Designing a nanobody against a LexA family protein from Mycobacteroides abscessus

The target, a LexA family protein or one domain of it: MRVQEKAVLNFLTDYVGEHGYAPSYREICEGTGIRSSSSIQPVLDSLQDEGFIRHRARVSRAIALLR

The starting nanobody, numbered sequentially along its chain: QVQLQESGGGLVMTGGSLRLSCAVSGRTGSVNDFAWFRQAPGKEREFVSGMSWDDGTTYSADSVKDRFTISRDKTKNTVYLQMNSLKPEDTAVYYCAARRLDGDLVVLTVPAYKYWGQGTQVTVSS

Computed backbone of the complex, before any changes:
């Protein structure tokens, strides 16, 4: 796992564990030192491909959009 | 507080099936997301399958998604893991876990879950 991916995963783990919901991309940037929110999506995609995160579809809407 | 007790583990032959149960007591409405994890000897505890208690939405690790099905029975306050087509690499202690999860992003790491059972051993022999 890349250093940046580990940092984001650790931040997500702590944040979701404490709050029960996801941080914003801005909060991720602030918590990890990543300078641009446009850099967040590729990191999240990699974490999802590796099986560390997933998007849960409310009433299956998000799953339908991904198809 | 929420207490989780797993049962249903045992010895099963390759290709066999087993259903694990997780009895849930003390649940408040805020504890709404349940999962199974497993830990093989010498390995880290890993996510297997999870679900939302309220709406029944499920999500599973790619390695098991065609063979394992998570479910729940709200009347019995029990979460299940149906395991089919078992393989020796499925041998592990299986844990039930729970948390509050209000959003759409599911983080599948051990520290993201607040409540844990004691585990039940599953052994798959060839």
């Amino acid at each position: 796992m890349r250093v940046q991916e580990k940092a984001v995963l650790n931040f997500l783990t702590d944040y979701v564990g404490e709050h029960g919901y996801a941080p914003s991309y801005r909060e991720i940037c602030e918590g990890t030192g990543i300078r641009s929110s446009s850099s967040i999506q590729p990191v999240l995609d990699s974490l999802q491909d590796e099986g560390f995160i997933r998007h849960r579809a409310r009433v299956s809407r998000a799953i339908a959009l991904l198809r | 507080q929420v207490q989780l007790q797993e049962s249903g583990g045992g010895l099963v032959m390759t290709g066999g099936s087993l259903r694990l149960s997780c009895a849930v007591s003390g649940r408040t409405g805020s504890v709404n997301d349940f999962a199974w994890f497993r830990q093989a000897p010498g390995k880290e505890r890993e996510f297997v399958s999870g679900m939302s208690w309220d709406d029944g939405t499920t999500y599973s690790a790619d390695s098991v998604k065609d063979r394992f099905t998570i479910s729940r029975d709200k009347t019995k306050n029990t979460v299940y893991l149906q395991m089919n087509s078992l393989k020796p690499e499925d041998t592990a202690v299986y844990y039930c876990a729970a948390r509050r999860l209000d959003g759409d992003l599911v983080v599948l790491t051990v520290p993201a879950y607040k409540y844990w059972g004691q585990g039940t051993q599953v052994t798959v022999s060839s």

All structures and outcomes here are computed, so every statement about binding is a prediction rather than a measurement.

1. How do D102V+V106W affect the predicted favourability of binding? It rises sharply, and this design becomes the parent. Both CDR3 positions keep their backbone hydrogen bonds, 102 with target G20 and 106 with target R54. Tryptophan lies against target R54 and R56 as valine did, and its broad ring may suit their flat, charged ends. Target R56 gains a hydrogen bond from binder S52 but loses its links to binder D33, T57 and L101. Neither replacement can be credited alone.

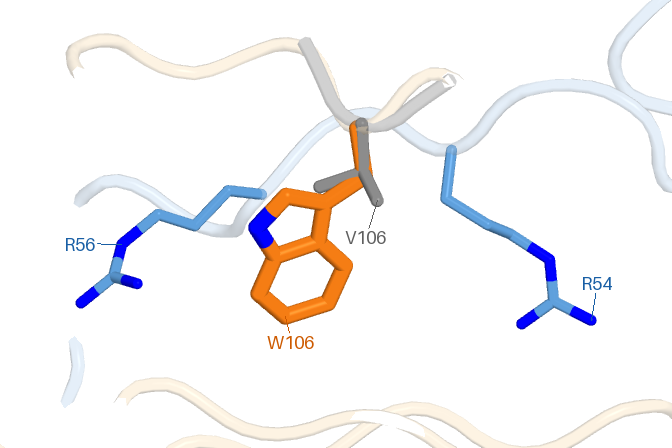
V106W beside target R54 and R56, with the old side chain gray, the new one orange and target residues blue. In every panel, a dashed line is a polar contact in that particular model; the discussion ignores those that don't recur across predictions.

2. Would A112Y strengthen the binder's grip? No, the predicted grip is far weaker, and the parent stays. In CDR3, alanine just grazes T13 and G17 on a target helix. With tyrosine, the binder cannot be placed reliably, perhaps because this spot closely fits a methyl group.

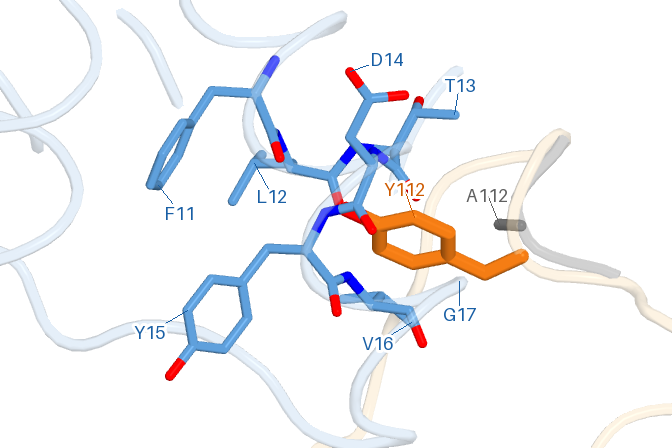
A112Y, overlaid on the parent's pose, beside the target stretch from F11 to G17.

3. Does D55S reduce binding? Yes, predicted binding falls, so it is dropped. This CDR2 aspartate forms a salt bridge with target R56, whereas the shorter, neutral serine makes no lasting contact. Binder S52 also loses its hydrogen bond to that arginine, suggesting that the negative charge helps hold it in place.

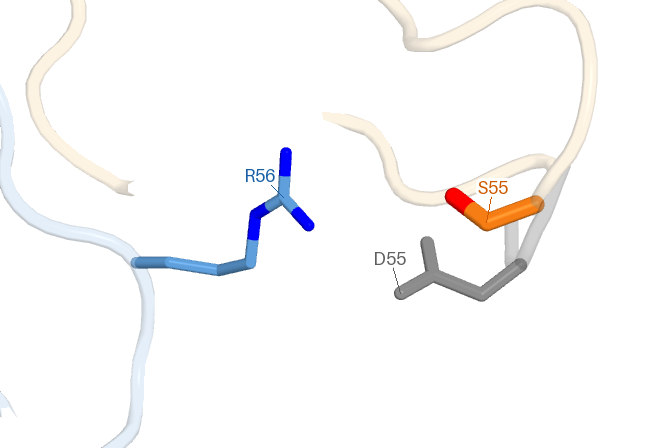
D55S near target R56.

4. What does A112I do to the predicted favourability of binding? It drops steeply, and alanine is retained. The light contact with target T13 and G17 gives way to a complex with no dependable arrangement. Isoleucine is smaller than tyrosine, but its branched side chain may still be too much beside the helix.

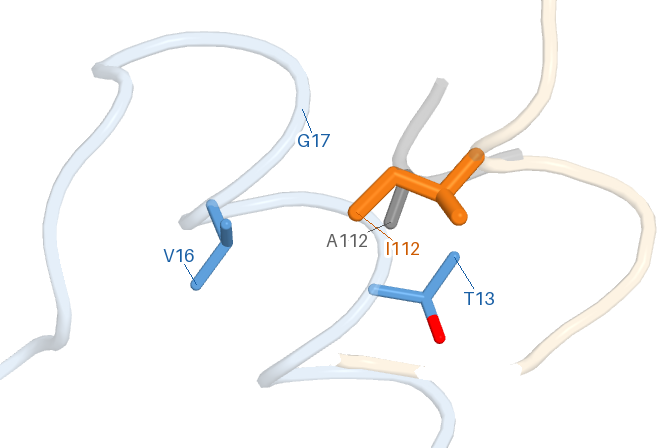
A112I beside target T13, V16 and G17.

5. Would L108F tighten the grip? No, predicted binding stays roughly where it was, as does the parent. At this CDR3 position, both residues share a backbone hydrogen bond with target F52 and rest against F52, I53 and R54. Either hydrophobic side chain seems to cover this surface adequately.

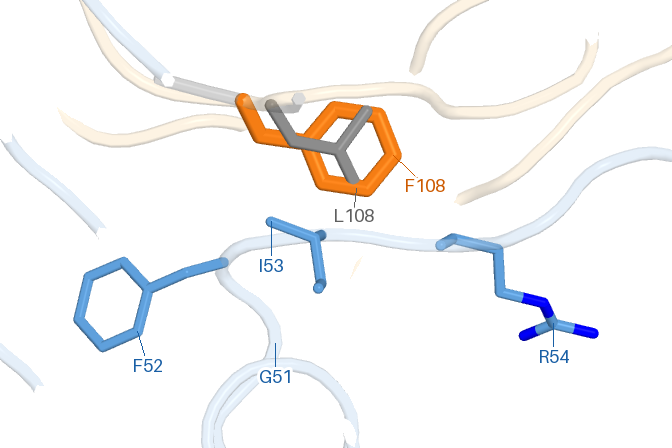
L108F beside target G51, F52, I53 and R54.

6. Does T109R reduce binding? Yes, binding is predicted to weaken, and threonine stays. This CDR3 residue touches target L9 and T13 and hydrogen-bonds to T13. Arginine keeps those contacts, reaches target F52 and adds a hydrogen bond to N10, while binder V107 now meets T13. However, binder S52 loses its bond to target R56. The added contacts do not explain the decline, though burying a long, charged side chain may be costly.

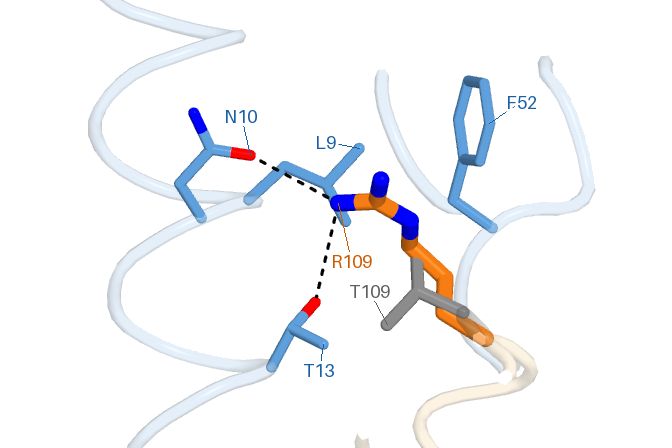
T109R among target L9, N10, T13 and F52.

7. How is the predicted favourability of binding affected by D104F? It goes down, and the parent stands. The CDR3 aspartate forms a salt bridge with target R58. Phenylalanine keeps the backbone hydrogen bond with target R56 and leans against that residue, but gives up R58, and the bond from binder S52 to R56 disappears. The plain ring apparently fails to repay the lost polar contacts.

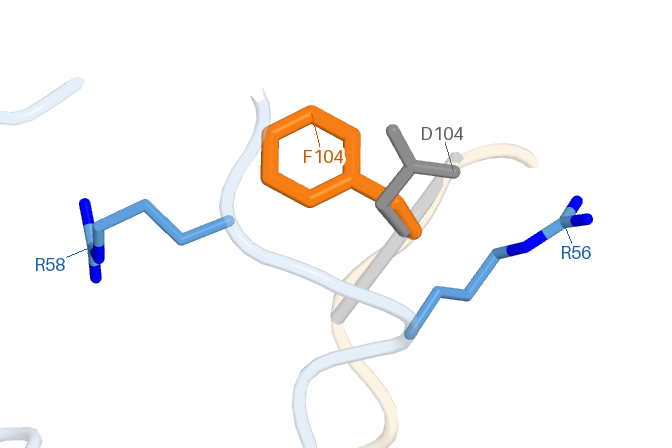
D104F beside target R56 and R58.

8. Would Y59E+L105H strengthen the grip? No, the modelled grip is much weaker, and the pair is discarded. In the parent, Y59 of CDR2 rests against target R54, and L105 of CDR3 against target A22, I53 and H55. The variant has no trustworthy placement. A polar histidine may sit poorly in that largely hydrophobic patch, but the glutamate could also be responsible.

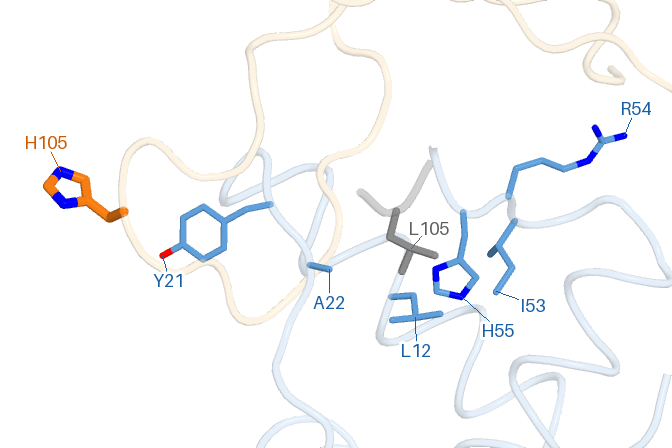
L105H, overlaid on the parent's pose, near target L12, A22, I53 and H55.

9. Does G103D reduce binding? Yes, predicted binding falls a long way, so glycine remains. It only brushes target R56, and although aspartate might seem a natural partner for arginine, no convincing complex emerges. CDR3 may need a backbone shape here that glycine adopts most easily.

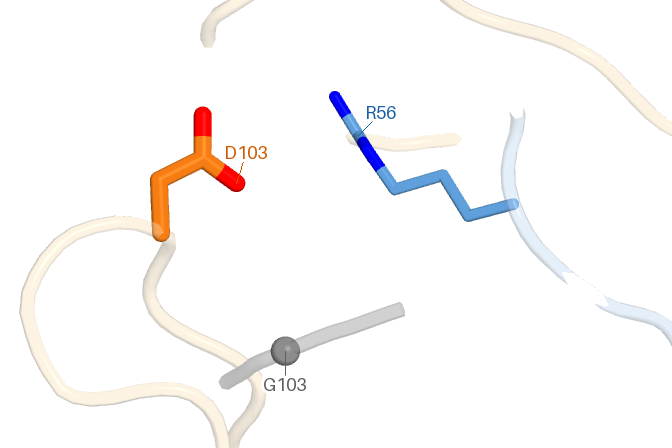
G103D, overlaid on the parent's pose, near target R56.

10. How does D104Y change the predicted favourability of binding? It goes up, making this the new parent. Tyrosine gives up the salt bridge to target R58 but keeps the backbone bond with R56. It settles against target A22 and H55 and hydrogen-bonds to the backbone of P23, while binder L105 gains contact with target L12. Since phenylalanine fared worse than aspartate, the hydroxyl is probably what anchors the ring.

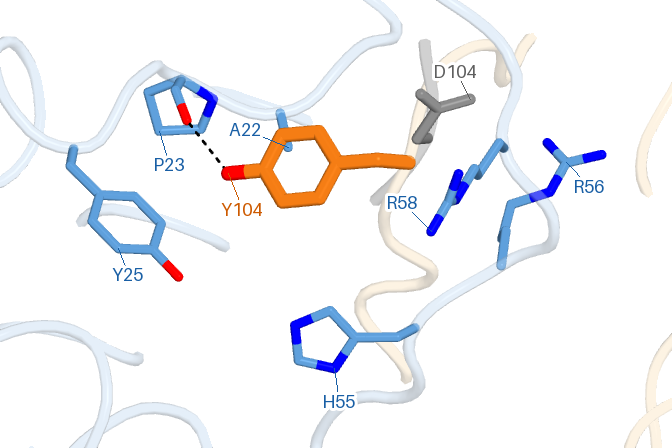
D104Y among target A22, P23, Y25, H55, R56 and R58.

11. Would Y104I improve the grip? No, it is predicted to loosen greatly, and tyrosine is kept. Isoleucine touches target H55 and R56 and preserves the backbone bond with R56, but loses A22 and the hydrogen bond to P23. Binder L105 also parts from target L12. Hydrophobic bulk alone appears insufficient here.

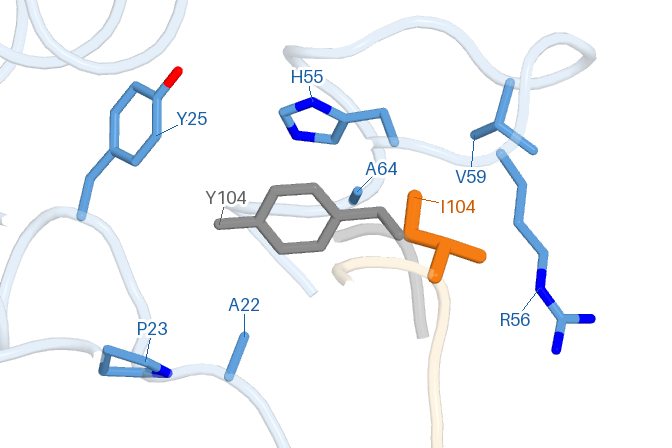
Y104I near target A22, P23, H55 and R56.

12. Does V107N reduce binding? Yes, the predicted loss is large, and the parent is unchanged. This CDR3 valine nestles against L12 and V16 of the target helix. With asparagine, the binder's position becomes uncertain, plausibly because those hydrocarbon side chains offer an amide no hydrogen-bond partners.

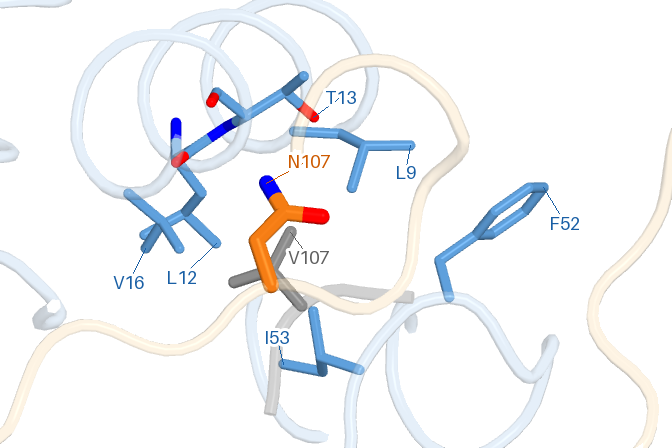
V107N, overlaid on the parent's pose, near target L12, T13, V16 and I53.

13. How do L101I+A112G affect the predicted favourability of binding? It falls sharply, and neither is carried forward. Both CDR3 residues make only glancing contact, L101 with target V16, G20, Y21 and R56, and A112 with target T13, V16 and G17. The variant yields no reliable complex. Isoleucine's branching or glycine's flexibility might disturb the loop, but their effects cannot be separated.

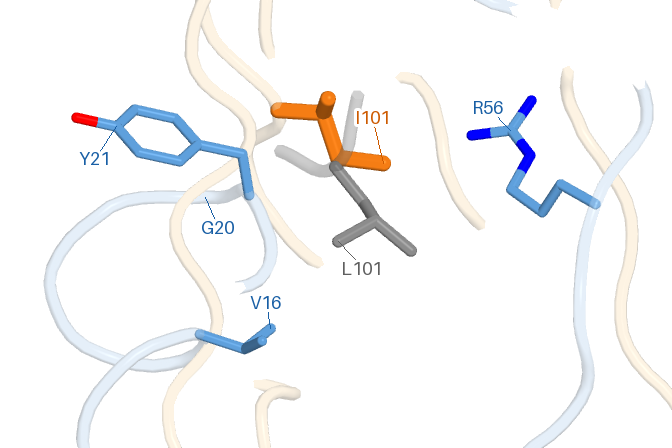
L101I, overlaid on the parent's pose, near target V16, G20, Y21 and R56.

14. Would Y59W strengthen the grip? No, the expected grip is far weaker, so tyrosine stays. In the current parent it scarcely meets target R54, whereas tryptophan presses against it. Binder Y104 gains contact with target Y25, while binder L105 loses target A22. The new ring may shift how CDR3 sits, though these small changes hardly explain so large a loss.

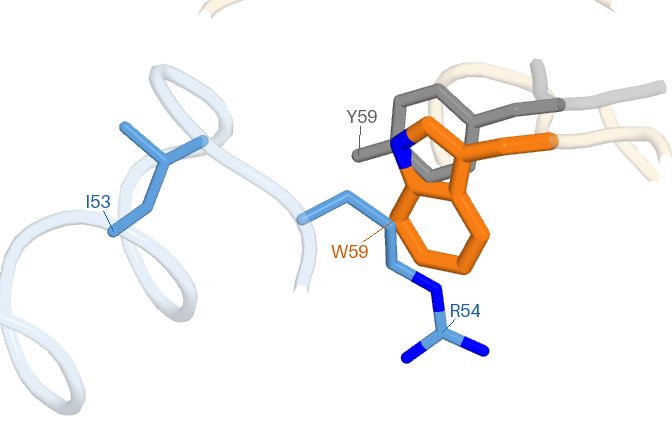
Y59W beside target I53 and R54.

15. Does L105V reduce binding? Yes, predicted binding drops heavily, and leucine is retained. Leucine spans target L12, A22, I53 and H55, while valine reaches only I53. Both are hydrophobic, so the loss probably reflects a poorer fit, with the shorter side chain leaving the patch partly unfilled.

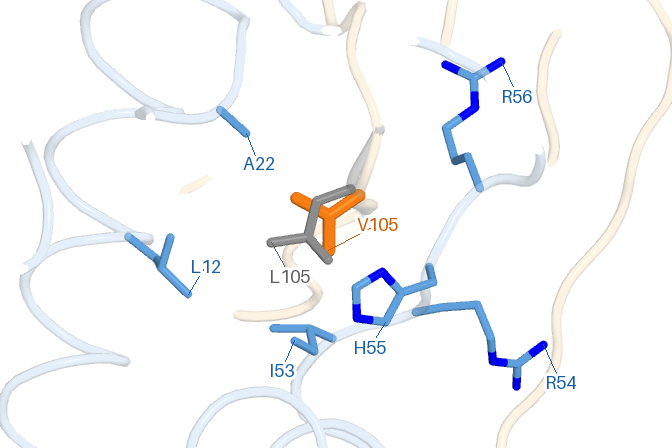
L105V among target L12, A22, I53 and H55.

16. What do Y59F+L105M do to the predicted favourability of binding? It declines steeply, and the parent stands. Phenylalanine lies closer against target R54, while methionine keeps target L12, I53 and H55 but misses A22. Binder V102 moves its backbone hydrogen bond from target G20 to A22 and touches V16, and binder Y104 meets target Y25. Neither replacement is isolated, but position 105 also loses A22 in steps 14 and 15, hinting that this contact matters.

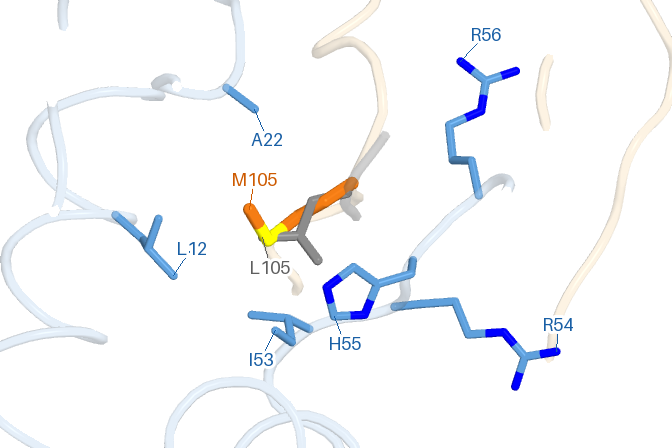
L105M among target L12, A22, I53 and H55.

17. Would D54G+L108F strengthen the grip? No, predicted binding is about the same, and the parent is kept. Position 54 in CDR2 makes no persistent target contact as either residue. Phenylalanine preserves leucine's backbone bond with target F52 and its contacts with F52 and I53, and adds R54. Binder V102 also meets target Y21, and binder T109 sits closer against target T13, to no clear benefit.

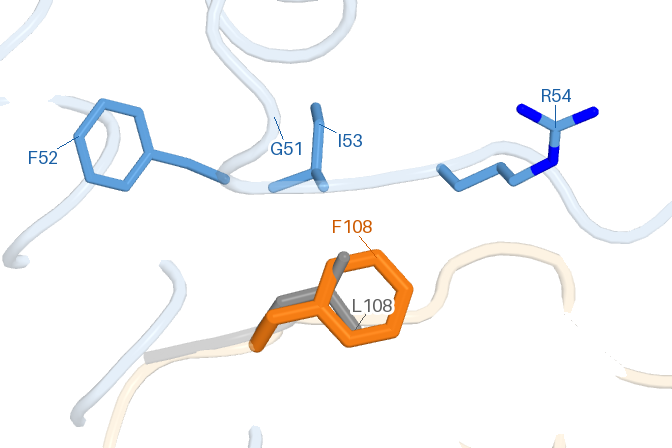
L108F next to target G51, F52, I53 and R54.

The best design overall comes from step 10 and carries D102V+D104Y+V106W. It has a confidently modelled interface and is predicted to bind far better than the starting nanobody.

Its sequence: QVQLQESGGGLVMTGGSLRLSCAVSGRTGSVNDFAWFRQAPGKEREFVSGMSWDDGTTYSADSVKDRFTISRDKTKNTVYLQMNSLKPEDTAVYYCAARRLVGYLWVLTVPAYKYWGQGTQVTVSS

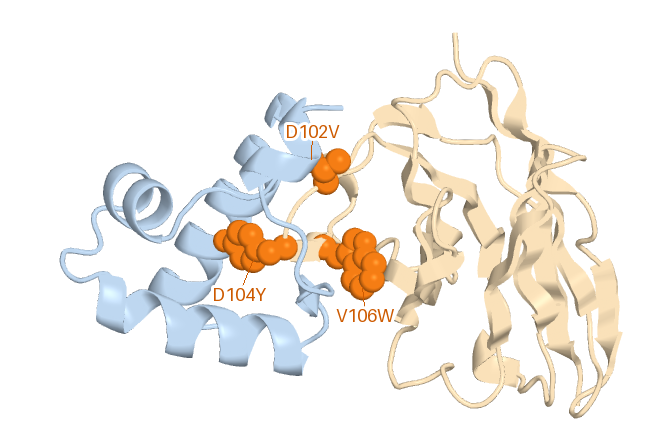
The final complex, with the target pale blue, the binder pale orange and the side chains that differ from the start shown as orange spheres.

Against this target, the predictions favor an interface carried by CDR3, with binder positions 104, 106 and 108 making backbone hydrogen bonds to target R56, R54 and F52. They favor tyrosine at 104 to reach the backbone of target P23, leucine at 105 to span target L12, A22, I53 and H55, and a small hydrophobic valine at 107 against the helix. Position 108 accepts leucine or phenylalanine, and threonine suits 109, beside target L9 and T13. Binder V102 and W106 are favored as a pair, while the untested R100 and P111 contact target H19 and T13.

The predictions also favor keeping binder Y59, G103 and A112, along with the acidic D55, even though none is a main contact in the final model. They disfavor bulk at 112, polarity at 107, a shorter side chain at 105, a purely hydrophobic one at 104, aspartate at 103, arginine at 109 and tryptophan at 59.